Interviewer: The target is the toxin RelE1 from Pseudomonadota.

Target sequence: MPRLIWSPAALWDVERLYRFLADKNPDAARRAAKSIREGMNILRDQPGAGRPVEDMEPEFREWFITFGDSGYVSLYRFDGETAVVLAVRHQREAGY

Starting nanobody, numbered sequentially: AVQLQASGGGFVQPGGSLRLSCAASGFTDSRLSTGWFRQAPGKEREFVSAISVASGSTYYADSVKGRFTISRDNSKNTVYLQMNSLRAEDTATYYCAAQEIFDPDTEEEYDYWGQGTQVTVSS

Structure prediction before any mutation:
Amino acid sequence: MPRLIWSPAALWDVERLYRFLADKNPDAARRAAKSIREGMNILRDQPGAGRPVEDMEPEFREWFITFGDSGYVSLYRFDGETAVVLAVRHQREAGY
Amino acid sequence: AVQLQASGGGFVQPGGSLRLSCAASGFTDSRLSTGWFRQAPGKEREFVSAISVASGSTYYADSVKGRFTISRDNSKNTVYLQMNSLRAEDTATYYCAAQEIFDPDTEEEYDYWGQGTQVTVSS
């Protein structure tokens, strides 16, 4: 089964996204964290589920995680054995 | 796998202080944030405090704010909980835990749990 590894930058992103919601609605922040964890865990079984990223090498993929009427986008790379999460952003944020 | 060892519990009079330690050993691919939870007899386990691996930001339950301080020594891979102004209601088994995905006060989101250390506050 492929390993899923979180880079330091991706961990920073997840905390940033949590804190943004927690200022307004702590329960929403907890639901978002759960959605990100559950959504990314799908890649442990299906590491190819993300879509290729235009103008990047083939091993780079984006995975969308639905949250309410919006969501999060994770950038990860998969080399056939390991998926490394490189960044996470809200879908309304600028790119990486 | 990661193993967490909580220590530093004991008996103390009201108003006293204790420092708990959570030493991590073993191996993970990802860095982990650390939290403390406690459970008194007959009660549900509740959040006490957490410290983020990414930012170093600290989090506290309302019941312990101003009395407890969490800190991390990265060189020793150890997290401390300094407990001051202890009260009888702080009596509990204290557990440290670790998580990958940042959600500091949700015990279901902690992946690794240590053995508890007993704190008893009594005259």
């Amino acid at each position: 089964m492929p390993r899923l590894i979180w880079s330091p930058a991706a961990l920073w992103d997840v905390e940033r996204l949590y804190r943004f919601l927690a200022d307004k609605n702590p329960d929403a922040a907890r639901r978002a964290a759960k959605s990100i964890r559950e959504g990314m865990n799908i890649l442990r079984d299906q590491p190819g589920a993300g879509r290729p990223v235009e103008d990047m090498e083939p091993e780079f993929r984006e995975w969308f995680i639905t949250f309410g009427d919006s969501g999060y986008v994770s950038l990860y790379r998969f080399d056939g054995e390991t998926a490394v999460v490189l960044a996470v952003r809200h879908q309304r944020e600028a790119g990486y | 796998a990661v193993q967490l060892q909580a220590s530093g519990g004991g008996f103390v009079q009201p108003g006293g202080s204790l420092r708990l330690s959570c030493a991590a050993s073993g191996f993970t691919d990802s860095r982990l944030s650390t939290g403390w939870f406690r459970q008194a007899p007959g009660k549900e386990r509740e959040f006490v405090s957490a410290i983020s691996v990414a930012s170093g930001s600290t989090y506290y339950a309302d019941s312990v704010k101003g009395r407890f301080t969490i800190s991390r020594d990265n060189s020793k891979n150890t997290v401390y909980l300094q407990m001051n102004s202890l009260r009888a209601e702080d009596t509990a088994t204290y557990y440290c835990a670790a998580q990958e995905i940042f959600d500091p006060d949700t015990e279901e989101e902690y992946d690794y749990w240590g053995q508890g250390t007993q704190v008893t506050v009594s005259s």

Designer: Every structure and effect here is a computed prediction, with no binding measurements behind it.

Interviewer: The first trial is R31->I, in the binder's CDR1. What happens?

Designer: The predicted effect is strongly negative. The arginine only grazes target P8 and L11, yet with isoleucine the binder has no reliable placement. Such slight contacts don't explain the loss. The starting sequence remains the working design.

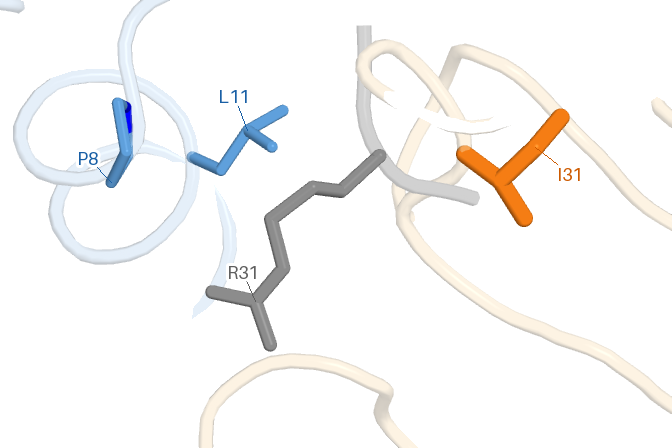
R31->I overlaid on the earlier pose near target P8 and L11, with the old side chain gray, the new one orange and target residues blue. The close-ups each come from a single predicted structure, whose polar contacts are dashed; some don't hold up in repeat predictions, and the text doesn't count them.

Interviewer: What about its neighbor, S30->N?

Designer: That is expected to enhance affinity. Serine rests against target W6 and hydrogen bonds to its backbone. Asparagine keeps both contacts, adds a hydrogen bond to the target L4 backbone and touches I5. Its longer amide can both donate and accept, which probably suits this strand's exposed backbone. N30 enters the working design.

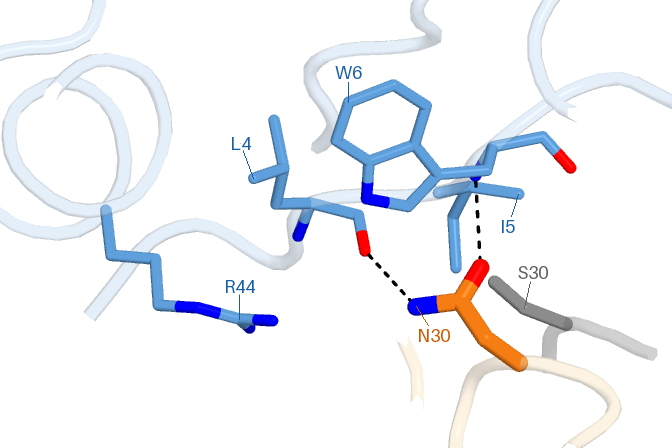
S30->N beside target L4, I5 and W6.

Interviewer: How does E100->Q + P104->I fare in CDR3?

Designer: It is expected to reduce affinity sharply, and is dropped. Binder E100 forms a salt bridge with target R44, and P104 lies against target Y18. Glutamine removes the charge, while isoleucine removes proline's constraint on the loop. Either could be why no dependable complex emerges.

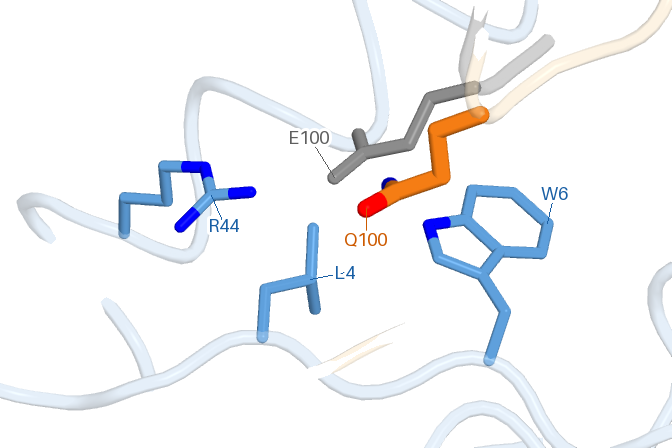
E100->Q with target L4, W6 and R44.

Interviewer: And I101->F + D111->W, in the same loop?

Designer: The predicted effect is large and negative, so neither stays. Isoleucine contacts target W6, A33 and R37, and phenylalanine additionally reaches V14 and I36. But tryptophan gives up the aspartate's salt bridge to target R37 without finding a stable contact, and binder E100 loses its bridge to R44. The added packing may not repay the lost charge pairs, though the two substitutions can't be judged separately.

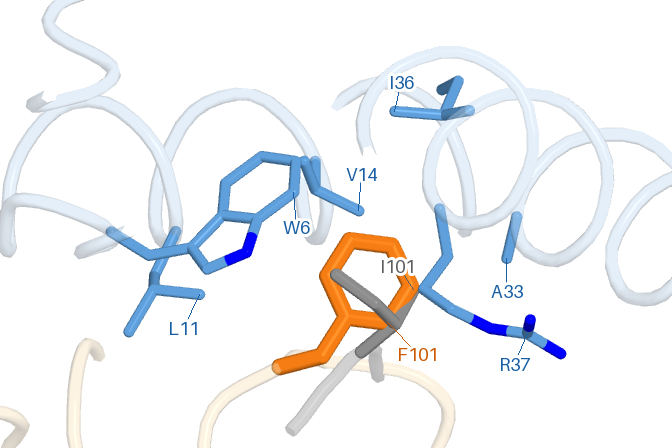
I101->F among target W6, V14, A33, I36 and R37.

Interviewer: What does I101->W + F102->Y do?

Designer: A steep reduction in affinity is expected, and the pair is discarded. Binder I101 sits against target W6, A33 and R37, and F102 against E15 and Y18. With both enlarged, the binding position becomes uncertain. The indole may be too bulky, or the new hydroxyl may be hard to accommodate.

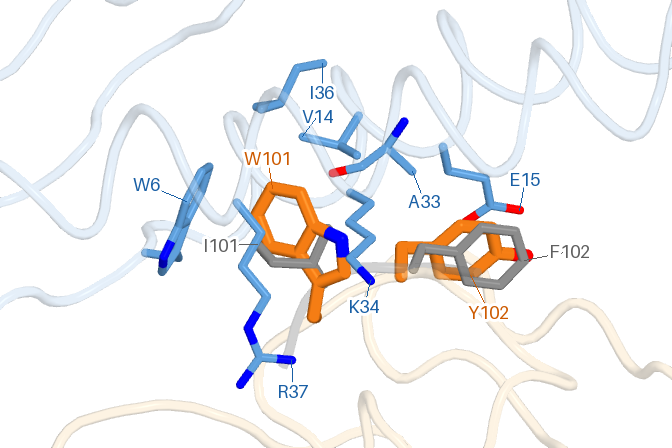
I101->W + F102->Y with target W6, E15, A33 and R37.

Interviewer: Suppose R31->I comes back, now alongside N30?

Designer: Again the predicted effect is strongly negative. Arginine has no persistent target contact here, and isoleucine just brushes target L11. Binder L32 gains contact with target L11 and V14, but D29 and N30 leave target I5, and I101 leaves W6. That rearrangement may be the cost. The working design keeps R31.

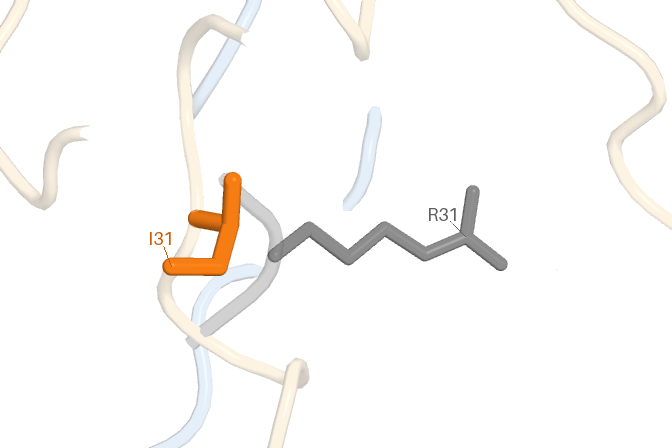
R31->I, with the old binder overlaid on the new pose.

Interviewer: Turning to CDR2, what about S57->R + Y59->D?

Designer: The predicted effect is positive, and both join the working design. Serine hardly reaches target E15 and R19, while tyrosine hydrogen bonds to both. Afterwards, aspartate forms a salt bridge with R19, and binder R57 and F102 both lie against that residue. Two arginines close together would normally repel, but the aspartate plausibly offsets this. The gain belongs to the pair.

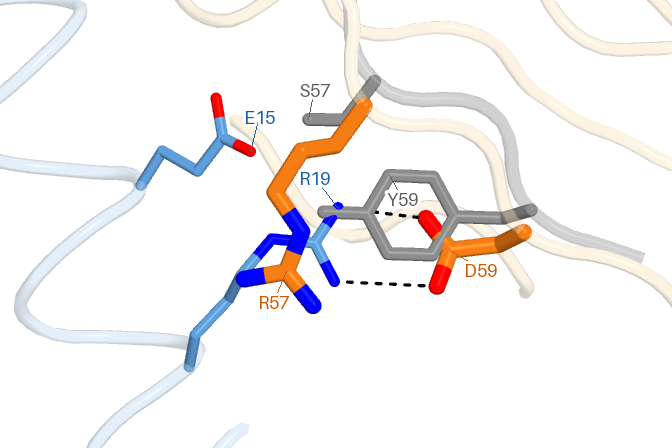
S57->R + Y59->D facing target E15 and R19.

Interviewer: What comes of F102->S + T106->I in CDR3?

Designer: Affinity is expected to fall greatly, so neither is kept. The phenylalanine spans target E15, Y18 and R19, whereas the threonine only skims target R30. The variant has no trustworthy pose. Losing the ring's broad surface against the helix seems the likelier cause, although this trial doesn't isolate it.

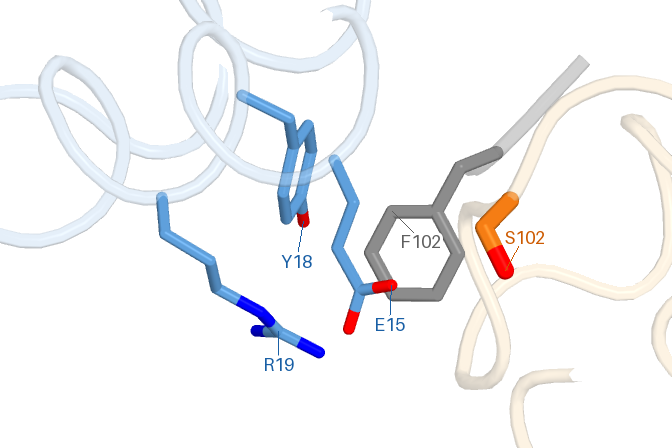
F102->S with target E15, Y18 and R19.

Interviewer: And R57->Y + D111->Q, across CDR2 and CDR3?

Designer: The predicted effect is about neutral, leaving the working design unchanged. Tyrosine still leans on target R19, without the like charge. Glutamine trades the salt bridge to target R37 for a faint touch, and binder D59 loses its bridge to R19. Relief of repulsion may balance those losses, or these bridges may contribute only modestly.

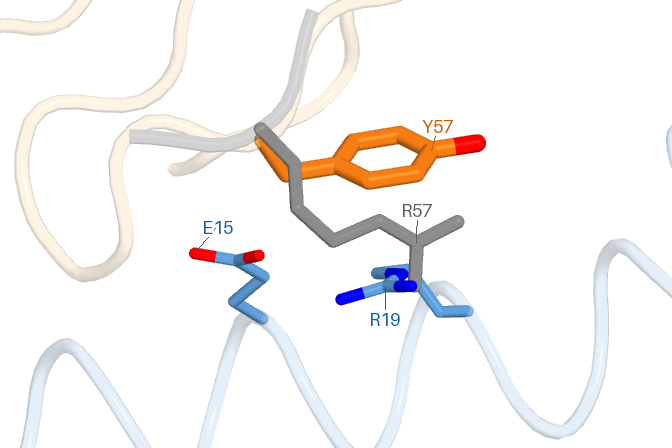
R57->Y near target E15 and R19.

Interviewer: How about S55->T + D59->Y, both in CDR2?

Designer: This pair is expected to reduce affinity and is set aside. Threonine keeps serine's contact with target W12 and a hydrogen bond to E15, but a second bond, from the binder backbone, disappears. Tyrosine replaces the salt bridge to target R19 with hydrogen bonds to E15 and R19. CDR3 also sheds contacts, including D103's hydrogen bond to target Y18, so the cost may be spread around.

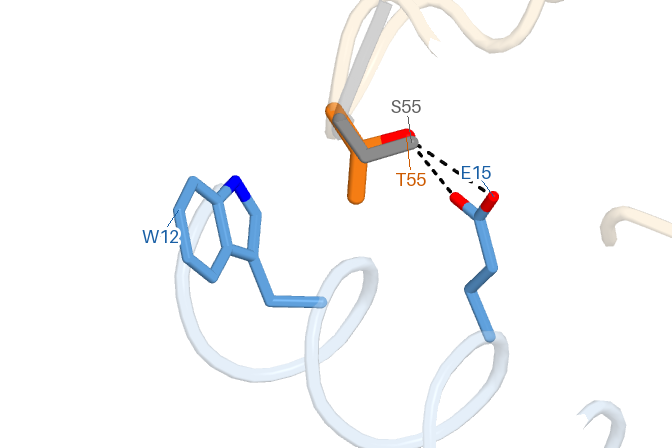
S55->T beside target W12 and E15.

Interviewer: What happens with R31->I + L32->F in CDR1?

Designer: Together they are expected to enhance affinity, and both are carried forward. Position 31 still hardly touches the target. Where leucine has no lasting contact, however, phenylalanine settles against target W6, L11 and V14. Binder F27 gains target I5 and I101 shifts from target W6 to I36, while D29 loses its salt bridge to target R3. Since R31->I alone does badly in earlier backgrounds, I infer that covering this hydrophobic patch drives the gain, though L32->F isn't seen alone.

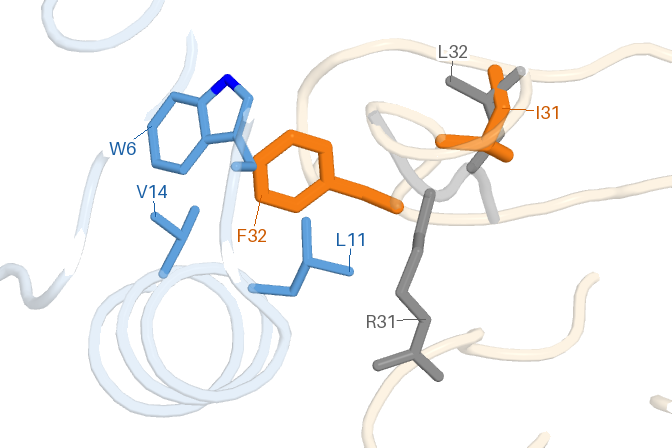
R31->I + L32->F near target W6, L11 and V14, with the old binder overlaid on the new pose.

Interviewer: And S55->I + I101->T, in CDR2 and CDR3?

Designer: Their predicted effect is heavily negative, and neither is adopted. Isoleucine at 55 cannot supply serine's hydroxyl to target E15. Threonine at 101 puts a smaller, polar group where isoleucine meets target A33, I36 and R37. The binder can't be placed with confidence, and either mismatch might be responsible.

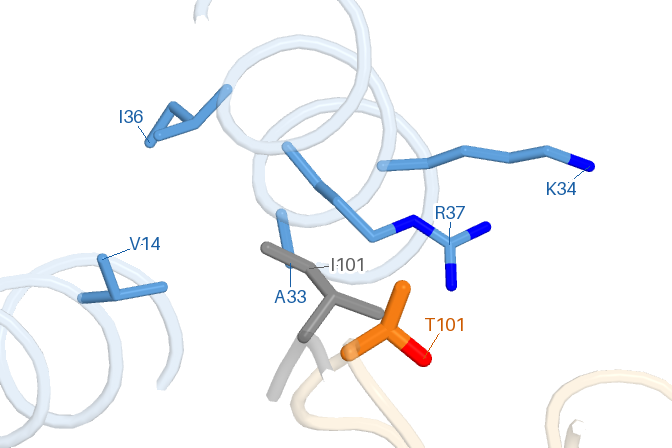
I101->T among target A33, I36 and R37.

Interviewer: What does adding a hydroxyl with F32->Y do?

Designer: It is expected to reduce affinity substantially. Tyrosine keeps target L11 and gains a hydrogen bond to E15, but loses W6 and V14. Binder D59 also loses its bridge to target R19, and D103 its hold on Y18. The hydroxyl's need for a polar partner may draw the ring off the hydrophobic patch. F32 stays.

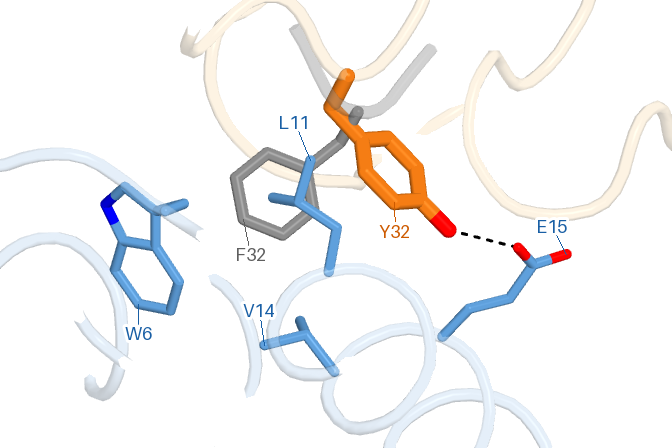
F32->Y with target W6, L11, V14 and E15.

Interviewer: How does R57->E + P104->V turn out?

Designer: The predicted effect is very negative, so the working design holds. Glutamate might seem a better neighbor than arginine for target R19, yet no convincing pose results. It could crowd negative charge near binder D59 and target E15. Alternatively, replacing the proline that rests on target Y18 could unsettle CDR3.

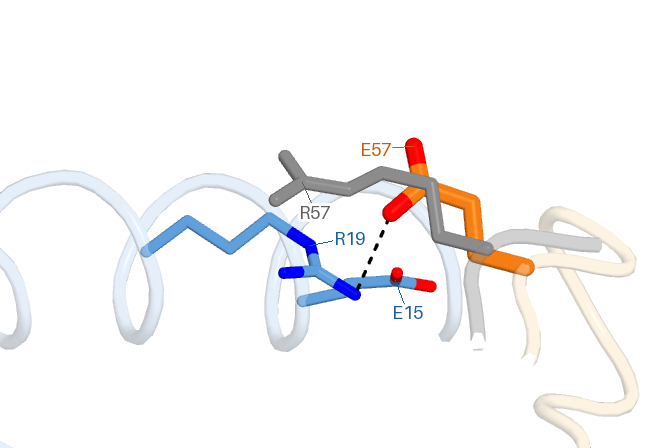
R57->E near target E15 and R19.

Interviewer: What about I31->M in CDR1?

Designer: A large loss of affinity is expected, and I31 is retained. Isoleucine makes only glancing contact with target L11, but methionine leaves the binding mode unresolved. The contacts offer no clear reason.

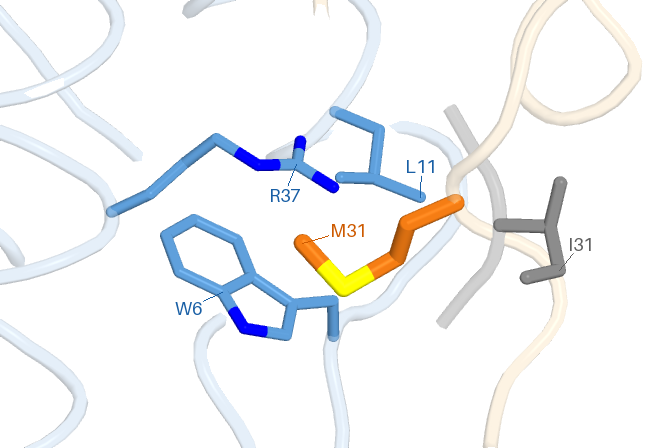
I31->M with target W6, L11 and R37.

Interviewer: And F102->L by itself, in CDR3?

Designer: Its predicted effect is severely negative. Phenylalanine covers target E15, Y18 and R19, and with leucine there is no well-defined complex. This single substitution suggests that hydrophobicity is insufficient here, and that the ring's size and flat shape matter. F102 remains.

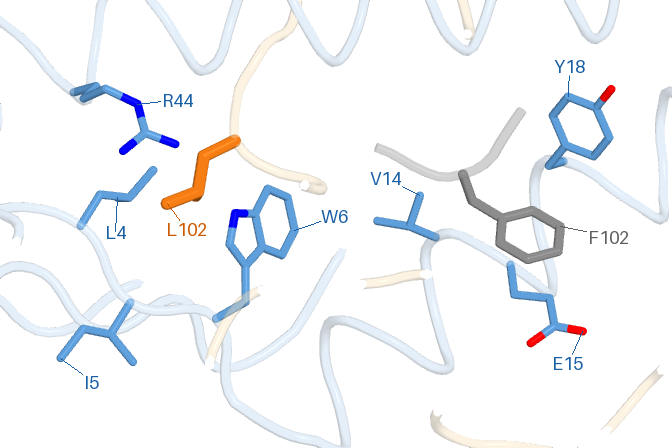
F102->L overlaid on the earlier pose, with target residues including V14, E15 and Y18.

Interviewer: What if it is paired, as F102->L + T106->A?

Designer: That too is expected to reduce affinity greatly, and isn't kept. The ring over target E15, Y18 and R19 is again missing, and the placement is again uncertain. Trimming a threonine that scarcely reaches target R30 brings no rescue.

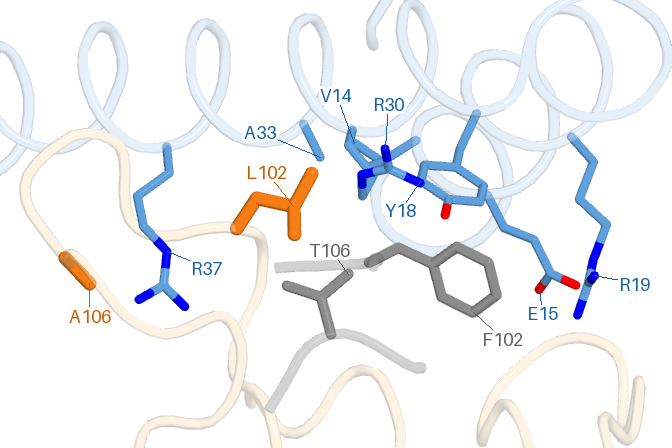
F102->L + T106->A overlaid on the earlier pose, near target E15, Y18, R19 and R30.

Interviewer: How does N30->L + D59->E fare, in CDR1 and CDR2?

Designer: The predicted effect is strongly negative, and both are dropped. Leucine's side chain cannot reproduce asparagine's hydrogen bonds to the backbone of target L4 and W6. Glutamate keeps the charge that pairs with target R19, but lengthens its reach. No reliable pose appears. I suspect the lost hydrogen bonds, though either substitution could contribute.

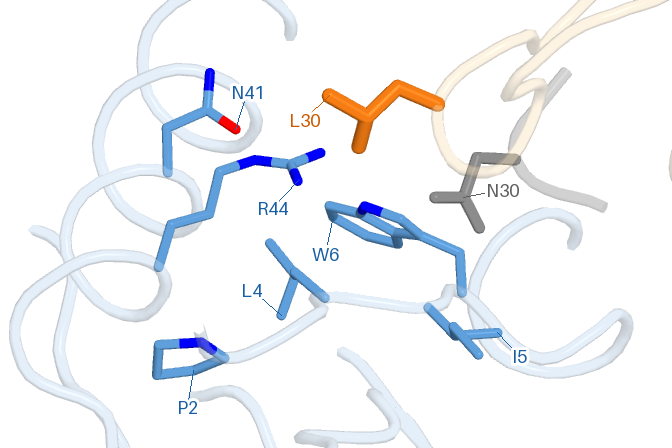
N30->L beside target L4, I5 and W6.

Interviewer: Which design is best overall?

Designer: The one carrying S30->N + R31->I + L32->F + S57->R + Y59->D. Its predicted effect relative to the start is strongly positive, and its interface is modelled with confidence.

Final sequence: AVQLQASGGGFVQPGGSLRLSCAASGFTDNIFSTGWFRQAPGKEREFVSAISVASGRTDYADSVKGRFTISRDNSKNTVYLQMNSLRAEDTATYYCAAQEIFDPDTEEEYDYWGQGTQVTVSS

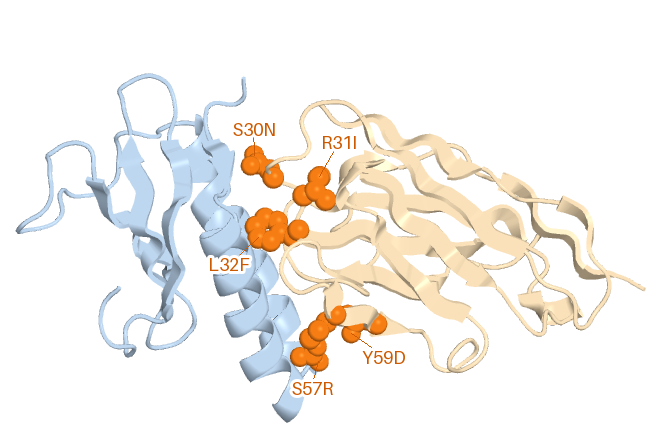
The whole final complex, with the target pale blue, the binder pale orange and side chains that differ from the start as orange spheres.

Interviewer: So what does this target want from a binder?

Designer: In CDR1, the predictions favor asparagine at 30 to hydrogen bond with the target strand at L4 and W6, and phenylalanine at 32 to cover target W6, L11 and V14. Isoleucine at 31 is favored only in company with that ring.

In CDR2, they favor keeping serines at 52 and 55 for target E15, and placing aspartate at 59, alongside arginine at 57, against target R19.

In CDR3, the clearest preference is phenylalanine at 102, across target E15, Y18 and R19. The favored design also keeps I101 against target A33, I36 and R37, D103 and P104 on target Y18, and acids at 100, 109 and 111 facing target R44 and R37. Support for these is less direct, coming from contacts or paired substitutions, and one pair loses the acid at 111 without net cost.

The predictions argue against tyrosine at 32, methionine at 31 and a nonaromatic residue at 102. More tentatively, they discourage leucine at 30, a bulkier or polar residue at 101, and replacing the proline at 104.